The target is ATPase P from Paenibacillus, possibly a single domain of it: MENKEVKIAIDGMGCKSCVAKIEKAVASVQGAEGTVDFGEKTALITAQDNSSSDEALDAIRKLGYGVSVLA

The starting antibody Fv, with each chain numbered sequentially from its first residue: VH: EVQLVESGGGVVQPGGSLRLSCVASGFSIRGKFFNWVRQAPGKGLEWVAFVSSLSGYRYYAESVRGRFTISRDDSKNTVFLQMDSLRPEDTAIYYCAKEYVAIIDGELVDALDHWGQGTLVTVSS VL: QSALTQPASVSGSPGQSITISCTGTSSNIGRYDDISWYRQHPGEAPKAIIFDVSRRPSGISNRFSGSKFGNTASLTISGLQAEDEADYYCAAYEGSVSVLFGGGTKVTVL

Backbone model:
């Protein structure tokens, strides 16, 4: 199995409590996990496959945050 | 079987310290979110502290800020609550609780879906 | 003090329906559907019985239902039974990290 790593920029992260909300959104996706950096306004998503990765990004977008892939 | 077991409670004098442990079994705590919730004798539930998963962010009720520290060690499958500068009003049963987290209809849904049986902390002079 | 207001007690006879109210503000219950209910039998830990306003965890009887209108969430117990005698707490999340609990309602089955 091949894990996918995606670094994203997150627009709309205005407070530290947003970190928990975003981290929870990623964790709600089976096969995905992530770390959120409030200072950089970024997250690093690790997922089992492209489907789980896409689903994690979509979970963040559904909460109203902007998501741009950096790497 | 999913279980959370708290330990480390006891009787201490005001100004003392205690360290509570919450050992999880039947699942890995990695990727999960945890709270401590306390209940004074004959009283209601009071949220105490929250720890996120991989990012390690921690939040506290104002009543305990600066005195209590929540932490976790995922390799030991354990969540902790360090309690310093204890006061009589901290007397309570302390519960460890796991969050259920989901995205439903574009909203984050949270609930405390699994609770331990609690550990009693008594602060008396 | 609790930020969510519940009645101190509610009673009913076996087979009846009772409703427990939980009133917050436009900043919590009035704004978000992240509302849950917990039952606590004497000497036991709380157990989740309703989340997301009206959803039941697996194993929770369909006699328990939840709703909300404005700033007030409600838990309804239909077909009241002796084992429903317990304390009931509503909760709302604030900022996805802190939990606001109601003061609790003691349910008595007459």
């Amino acid at each position: 199995m091949e894990n996918k790593e995606v670094k994203i920029a997150i627009d709309g992260m205005g407070c530290k409590s947003c970190v928990a909300k975003i981290e929870k959104a990623v964790a709600s996706v089976q096969g995905a996990e992530g770390t959120v950096d409030f200072g950089e306004k970024t997250a690093l998503i690790t997922a089992q496959d492209n489907s789980s990765s896409d689903e994690a990004l979509d979970a963040i977008r559904k909460l109203g945050y902007g998501v741009s892939v950096l790497a | 079987e999913v279980q959370l077991v708290e330990s480390g409670g006891g009787v201490v004098q005001p100004g003392g310290s205690l360290r509570l442990s919450c050992v999880a079994s039947g699942f890995s705590i990695r990727g999960k979110f945890f709270n401590w919730v306390r209940q004074a004798p004959g009283k209601g539930l009071e949220w105490v502290a929250f720890v996120s998963s991989l990012s390690g962010y921690r939040y506290y009720a104002e009543s305990v800020r600066g005195r209590f520290t929540i932490s976790r060690d995922d390799s030991k499958n354990t969540v902790f609550l360090q309690m310093d500068s204890l006061r009589p009003e901290d007397t309570a049963i302390y519960y460890c609780a796991k969050e259920y987290v989901a995205i439903i209809d574009g909203e984050l849904v949270d609930a405390l879906d699994h609770w331990g049986q609690g550990t009693l902390v008594t602060v008396s002079s | 003090q609790s930020a969510l207001t519940q009645p101190a007690s509610v009673s009913g006879s076996p087979g009846q329906s009772i409703t427990i109210s939980c009133t917050g503000t436009s900043s919590n219950i009035g704004r978000y559907d992240d509302i849950s209910w917990y039952r606590q039998h004497p000497g036991e830990a709380p157990k989740a019985i309703i989340f997301d306003v009206s959803r039941r965890p697996s194993g929770i009887s369909n006699r328990f239902s939840g709703s909300k209108f404005g700033n007030t969430a409600s838990l309804t117990i239909s077909g009241l039974q002796a084992e429903d005698e317990a304390d009931y707490y509503c909760a709302a999340y604030e900022g996805s990290v802190s939990v606001l609990f109601g003061g609790g309602t003691k349910v008595t089955v007459l």

None of the structures or effects described here has been tested experimentally; all are computed predictions.

## Heavy-chain L54R

The substitution L54R in CDR-H2 lowered predicted affinity, so the baseline stayed as it was. Heavy-chain L54 had packed against target E33 and T35 while its backbone hydrogen-bonded to target E23. R54 kept that backbone bond and formed a salt bridge with E33, but lost contact with T35. The new charge pair probably did not repay the loss of a compact, apolar side chain.

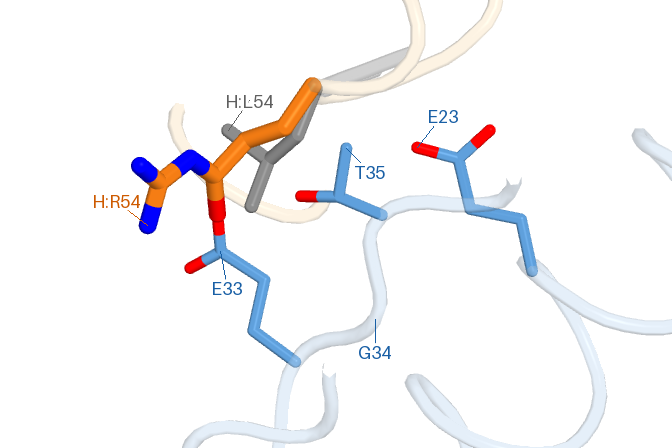
Heavy-chain L54R near target E23, E33, G34 and T35, with the old side chain gray, the new one orange and target residues blue. Dashes in these pictures mark polar contacts in a single prediction; a bond that most other predictions lack is treated as absent in the text.

## Heavy-chain Y59W, V101A and L108F

This variant joined Y59W in CDR-H2 to V101A and L108F in CDR-H3, and the combination was predicted to be severely damaging. It was not adopted. In the baseline, the heavy-chain Y59 side chain hydrogen-bonded to the backbone of target K16, V101 lay against target K24, and L108 covered target K21 and K24. The variant's modelled pose was too uncertain to show what replaced those contacts, so neither the cause nor each substitution's share can be assigned.

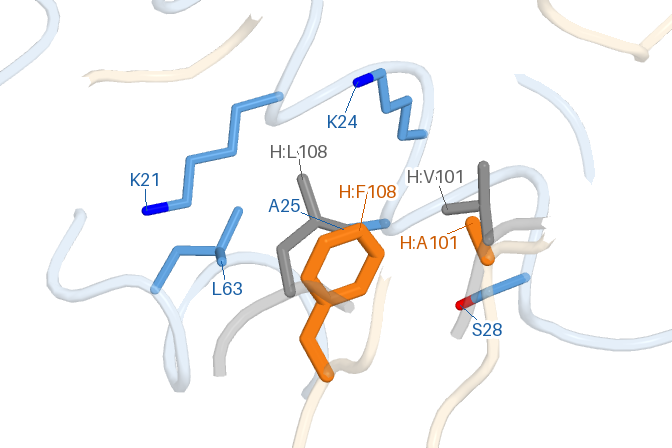
Heavy-chain L108F and V101A near target K21, K24, A25, S28 and L63.

## Heavy-chain D110E

With D110E in CDR-H3, predicted affinity rose, and E110 was carried forward into the baseline. Heavy-chain D110 already formed a salt bridge with target K24. E110 preserved it and also packed along the lysine, while the unchanged heavy-chain I103 gained contact with target K62. Glutamate has the same charge as aspartate on a longer side chain, which may explain the fuller contact with K24.

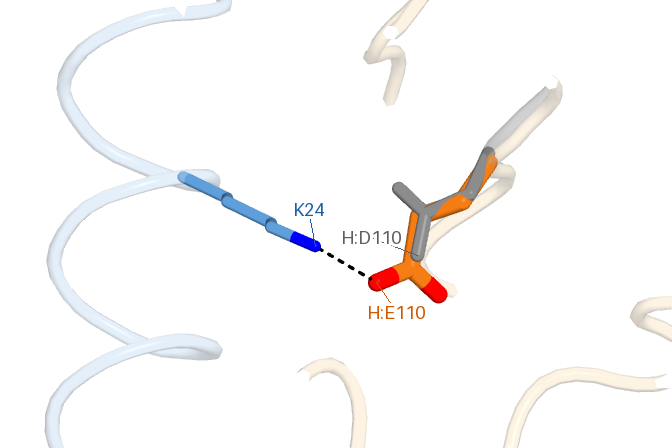
Heavy-chain D110E beside target K24.

## Heavy-chain F33W with light-chain S96E

Pairing F33W in CDR-H1 with light-chain S96E in CDR-L3 cut predicted affinity sharply, and neither was kept. Heavy-chain W33 still covered target E23, K24 and A27, and added a hydrogen bond to E23. Light-chain S96 had touched target K21 and made a backbone hydrogen bond to K24; E96 gave up both and rested on target S17 instead. Elsewhere, heavy-chain S52 lost its hydrogen bond to E23, and I103 exchanged K62 and L63 for S28. A new salt bridge from heavy-chain E110 to K21 evidently did not compensate. The two substitutions' effects cannot be separated.

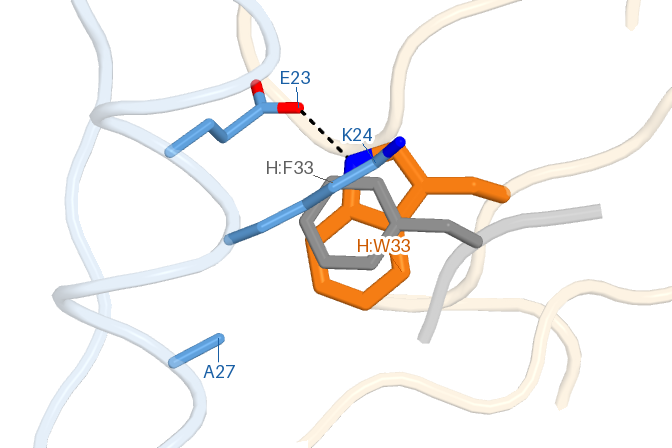
Heavy-chain F33W near target E23, K24 and A27.

## Light-chain D33N

D33N in CDR-L1 was predicted to be tolerated, with affinity essentially unchanged, and the baseline kept D33. Neither the aspartate nor the asparagine made a steady contact with the target. The small differences lay elsewhere: the heavy-chain Y57 side chain gained a hydrogen bond to the backbone of target F38, while I103 lost its contact with K62. Removing a negative charge this far from the target's surface probably mattered little.

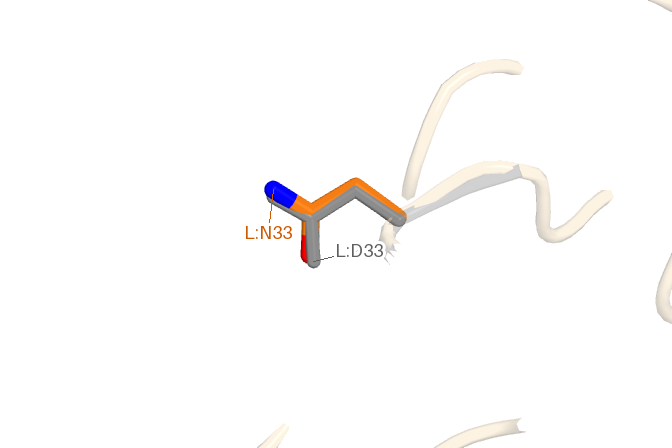
Light-chain D33N, with no target residue close enough to be drawn.

## Heavy-chain G106D with light-chain Y93F

The pair G106D, in CDR-H3, and light-chain Y93F, in CDR-L3, was predicted to be advantageous, and both entered the baseline. Heavy-chain G106 had only grazed target K62 and L63, whereas D106 packed against K62, taking over a contact that I103 gave up. Light-chain Y93 had made marginal contact with target K24, and F93 made none that lasted. Giving position 106 a side chain that could cover K62 may have helped, but the pair was not split, so the gain belongs to both together.

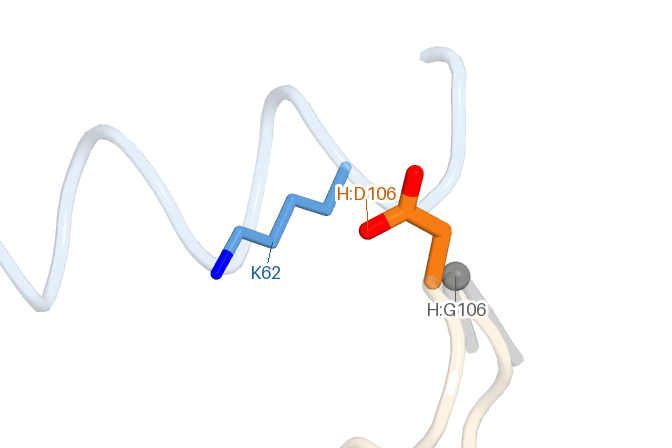
Heavy-chain G106D beside target K62.

## Heavy-chain Y100F with light-chain I35V and E94M

Y100F in CDR-H3, light-chain I35V in CDR-L1 and light-chain E94M in CDR-L3 together left predicted affinity about level, and none was adopted. All three original residues lacked a steady contact with the target, and so did their replacements. No contact elsewhere changed either. The neutral result fits positions away from the target, although small opposing effects could be hidden in the group.

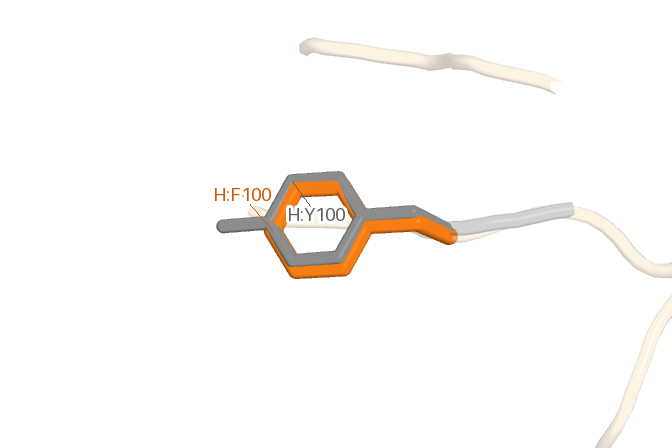
Heavy-chain Y100F, with no target residue close enough to be drawn.

## Heavy-chain Y57M, I103V and E107R

Predicted affinity rose when Y57M in CDR-H2 was combined with I103V and E107R in CDR-H3, and all three passed into the baseline. Heavy-chain Y57 had packed on target V19; M57 covered both V19 and K16. V103 kept I103's contacts with A25 and L63 but met K62 in place of A59. Position 107 stayed at the edge of L63 with either residue. Nearby, heavy-chain Y59 exchanged its hydrogen bond to the K16 backbone for packing on S17, and V101 reached S28. Methionine's flexible, apolar side chain may suit the surface around V19, but the gain cannot be divided among the three.

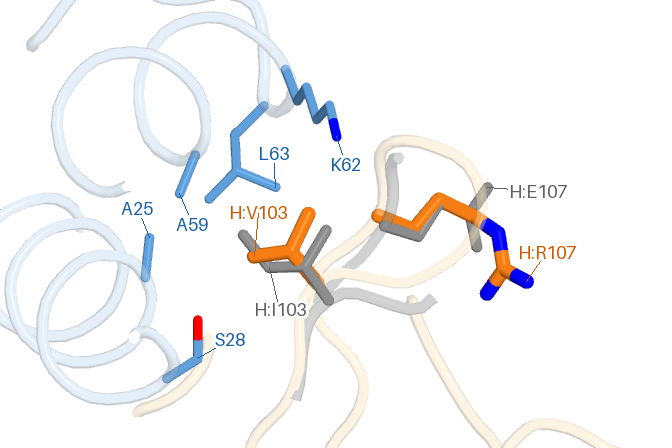
Heavy-chain I103V and E107R near target A25, S28, A59, K62 and L63.

## Heavy-chain S53Y

S53Y in CDR-H2 was predicted to be damaging, and the baseline retained serine. The backbone of heavy-chain S53 had hydrogen-bonded to target E23. Y53 lost that bond, though it packed on E23 and its side chain hydrogen-bonded to the backbone of G34. Three neighbouring hydrogen bonds also disappeared: L54 to E23, S55 to the V36 backbone and Y59 to the S17 backbone. The much larger tyrosine probably disturbed a closely fitted loop.

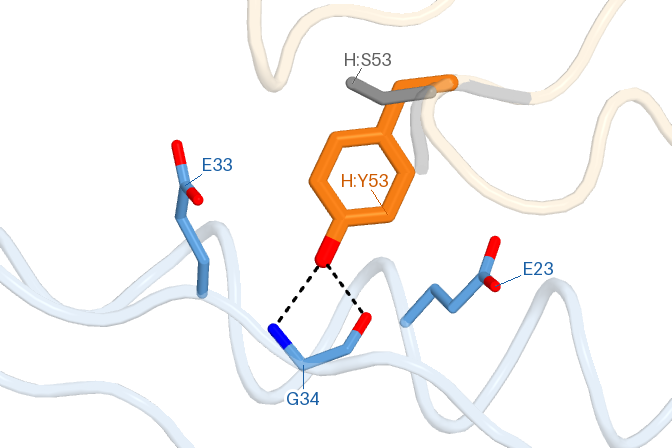
Heavy-chain S53Y near target E23, E33 and G34.

## Heavy-chain G31T

G31T in CDR-H1 made almost no difference to predicted affinity, and glycine remained in the baseline. Heavy-chain G31 touched target A27 only lightly. T31 did much the same, adding an equally faint contact with E33. The extra side chain was probably too peripheral to count for much.

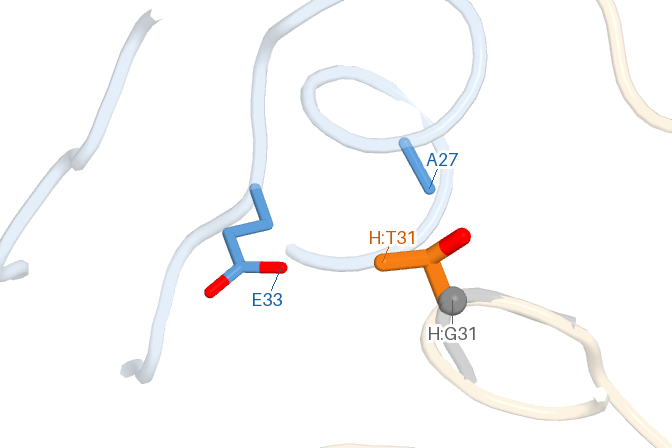
Heavy-chain G31T near target A27 and E33.

## Heavy-chain D106R

Replacing the adopted aspartate through D106R, in CDR-H3, was predicted to be neutral, so D106 stayed. Both heavy-chain residues packed on target K62, even though aspartate is negatively charged and arginine, like the lysine, positively charged. Contact with K62 therefore seems to matter more here than the sign of the charge.

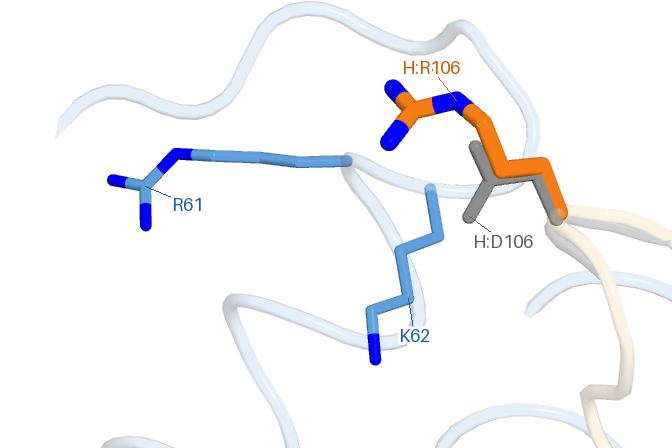
Heavy-chain D106R near target R61 and K62.

## Heavy-chain R30I

With R30I in CDR-H1, predicted affinity fell, and arginine was retained. Heavy-chain R30 had formed a salt bridge with target E33; I30 made only slight contact with it. The hydrogen bonds to target E23 from the S52 side chain and from the backbones of S53 and L54 were lost as well. Isoleucine carries no charge to pair with the glutamate, which probably accounts for part of the loss.

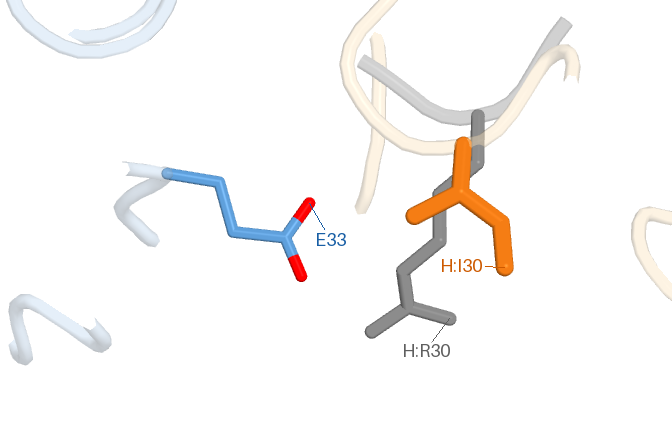
Heavy-chain R30I beside target E33.

## Heavy-chain S52D and L54F with light-chain S96E

S52D and L54F in CDR-H2, joined with light-chain S96E in CDR-L3, were predicted to be severely damaging, and the baseline did not change. Heavy-chain S52 had hydrogen-bonded to target E23, but D52 set a second negative charge close to it. F54 still packed on E33, and reached T35 instead of G34, but lost its backbone bond to E23. Light-chain E96 lost serine's contacts with K21 and K24. The heavy-chain S53 and S55 hydrogen bonds to E23 and the V36 backbone, respectively, also vanished. Repulsion between D52 and E23 is a likely contributor, though not an isolated one.

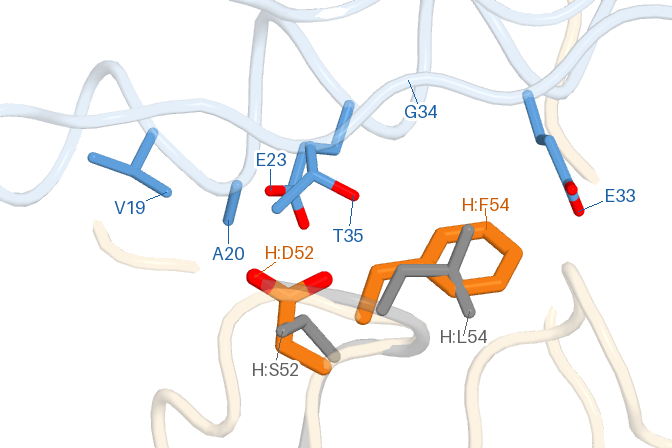
Heavy-chain L54F and S52D near target V19, A20, E23, E33, G34 and T35.

## Heavy-chain R30A, F33L and V101T

R30A and F33L in CDR-H1, combined with V101T in CDR-H3, produced a large drop in predicted affinity, and none was kept. Heavy-chain A30 lost the salt bridge with target E33. L33 held on to K24 but not to E23 or A27, and T101 kept K24 but not S28. Heavy-chain F50 also lost A20, while the S53 and L54 backbones lost their hydrogen bonds to E23. The replacements were smaller, uncharged or more polar, which probably weakened several contacts at once; their shares remain unknown.

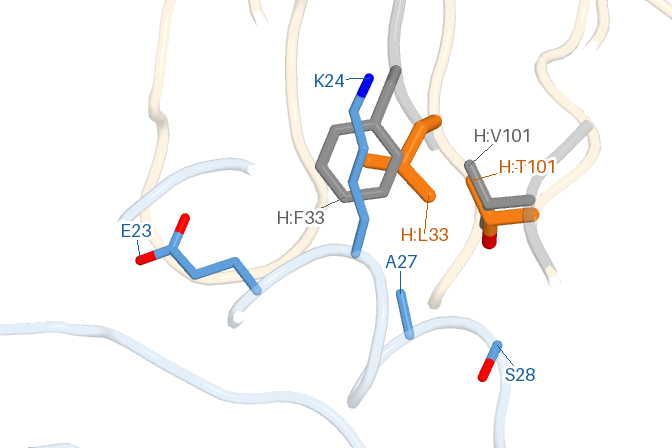
Heavy-chain F33L and V101T near target E23, K24, A27 and S28.

## Heavy-chain F50M

Predicted affinity declined with F50M in CDR-H2, leaving phenylalanine in place. Heavy-chain F50 had packed on target A20 and K24; M50 lost A20 and only brushed K24. The hydrogen bonds from S52, S53 and L54 to E23 disappeared too. Methionine is apolar but lacks an aromatic ring, and the ring's broad face probably fills this site better.

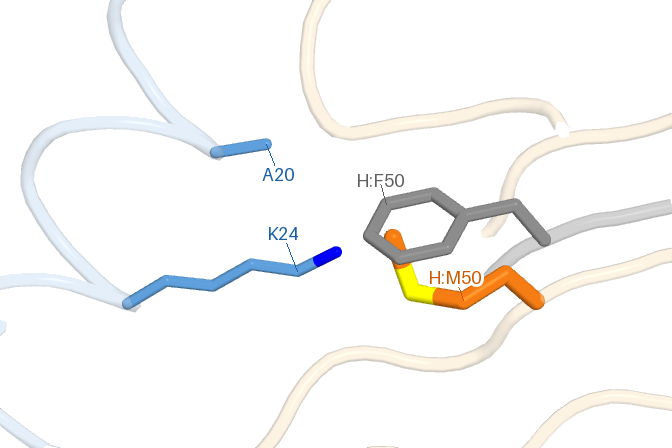
Heavy-chain F50M near target A20 and K24.

## Heavy-chain S55V

S55V in CDR-H2 was predicted to be damaging, so the baseline kept serine. Heavy-chain S55 had hydrogen-bonded to target E23 through both backbone and side chain, and its side chain had also bonded to the backbone of V36. V55 made none of these bonds and only skimmed T35. The E23 bonds from S52, S53 and L54 were lost too. Valine's side chain cannot hydrogen-bond, a plausible reason for much of the decline.

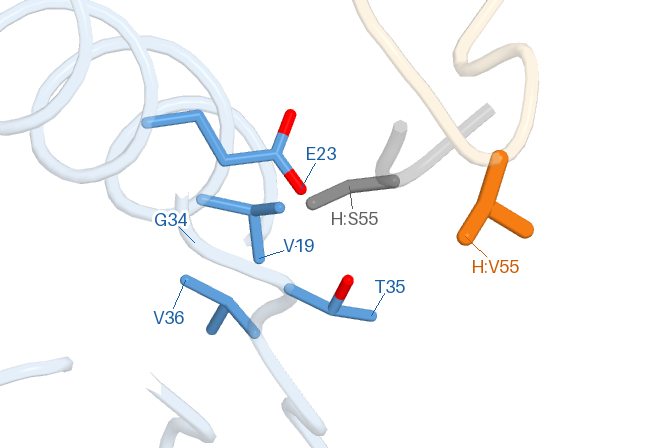
Heavy-chain S55V near target V19, E23, G34, T35 and V36.

## Heavy-chain Y59F and V101Y with light-chain S96R

Y59F in CDR-H2, V101Y in CDR-H3 and light-chain S96R in CDR-L3 together caused a steep fall in predicted affinity, and all were left out. Heavy-chain F59 packed on target K16 and S17 but lost tyrosine's side-chain hydrogen bond to the S17 backbone. Y101 kept K24 and S28 and added A27. Light-chain R96 exchanged serine's packing on K21 and backbone bond to K24 for a backbone bond to K21. Heavy-chain E110 gained a salt bridge with K21. Losing the tyrosine's hydroxyl may have contributed, but no single cause can be isolated.

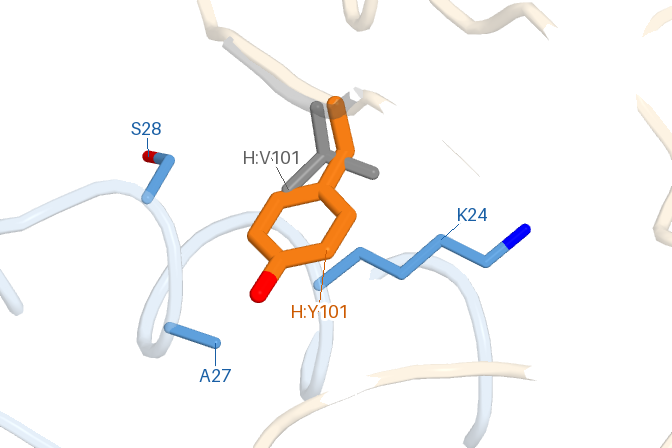
Heavy-chain V101Y near target K24, A27 and S28.

## Heavy-chain L54Y and E99R with light-chain S96N

L54Y in CDR-H2, E99R in CDR-H3 and light-chain S96N in CDR-L3 were together predicted to be severely damaging, and the baseline stood. Heavy-chain L54 had packed on target E33 and G34 and bonded to E23 through its backbone, E99 had formed a salt bridge with K24, and light-chain S96 had contacted K21 and K24. The variant's placement on the target was too uncertain to read new contacts. Reversing the charge at position 99 would be expected to repel K24, but the effects were not separated.

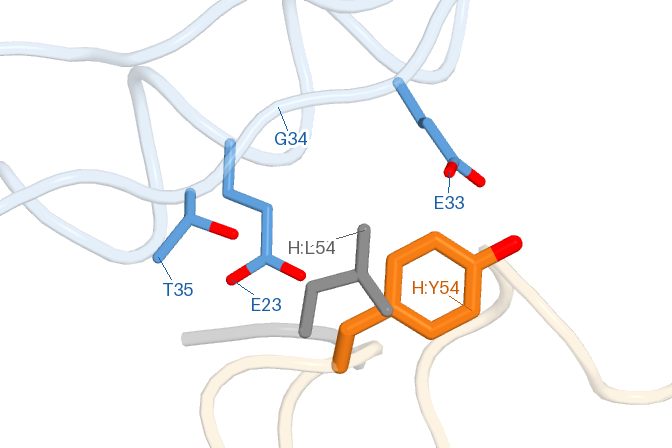
Heavy-chain L54Y near target E23, E33, G34 and T35, with the variant laid onto the earlier design's pose.

## The final design

The best design was the baseline established with Y57M, I103V and E107R, which also carried D110E, G106D and light-chain Y93F. Its predicted affinity was far higher than that of the starting antibody.

Final antibody Fv: VH: EVQLVESGGGVVQPGGSLRLSCVASGFSIRGKFFNWVRQAPGKGLEWVAFVSSLSGMRYYAESVRGRFTISRDDSKNTVFLQMDSLRPEDTAIYYCAKEYVAVIDDRLVEALDHWGQGTLVTVSS VL: QSALTQPASVSGSPGQSITISCTGTSSNIGRYDDISWYRQHPGEAPKAIIFDVSRRPSGISNRFSGSKFGNTASLTISGLQAEDEADYYCAAFEGSVSVLFGGGTKVTVL

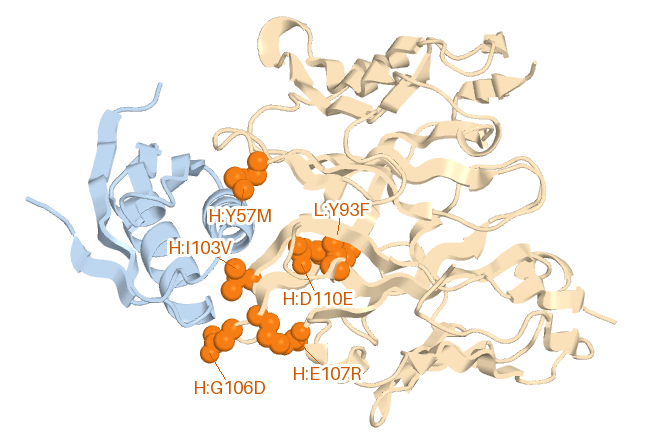
The whole final complex, with the target pale blue, the binder pale orange and the side chains that differ from the start shown as orange spheres.

## What this target wants from a binder

The predictions favor a CDR-H2 loop that fits closely around target E23. Small serines at heavy-chain 53 and 55 are the best supported, since S53Y and S55V each lowered predicted affinity alone. Serine at 52 also looks suitable, and an acid there is best avoided, though S52D was tried only in a group. Position 54 favors leucine: arginine did worse alone, and phenylalanine and tyrosine appeared only in failing combinations.

Around this loop, heavy-chain R30 should keep its positive charge for target E33, and F50 its aromatic ring for A20 and K24. Phenylalanine at 33 appears sound, but its alternatives were never isolated. Target K24 calls for acids: glutamate at 110 has direct support, while E99 rests on its salt bridge and one grouped failure.

At the edges, side chains that cover K62 from position 106 are favored, with aspartate and arginine predicted to be about equal. Apolar residues at 57, 101, 103 and 108 suit their contacts, though no single substitution tested them. Y59 and light-chain S96 are prudent to keep, because every variant that changed either one did much worse, always alongside other substitutions. Positions without steady target contact, such as light-chain 33, offer little to gain.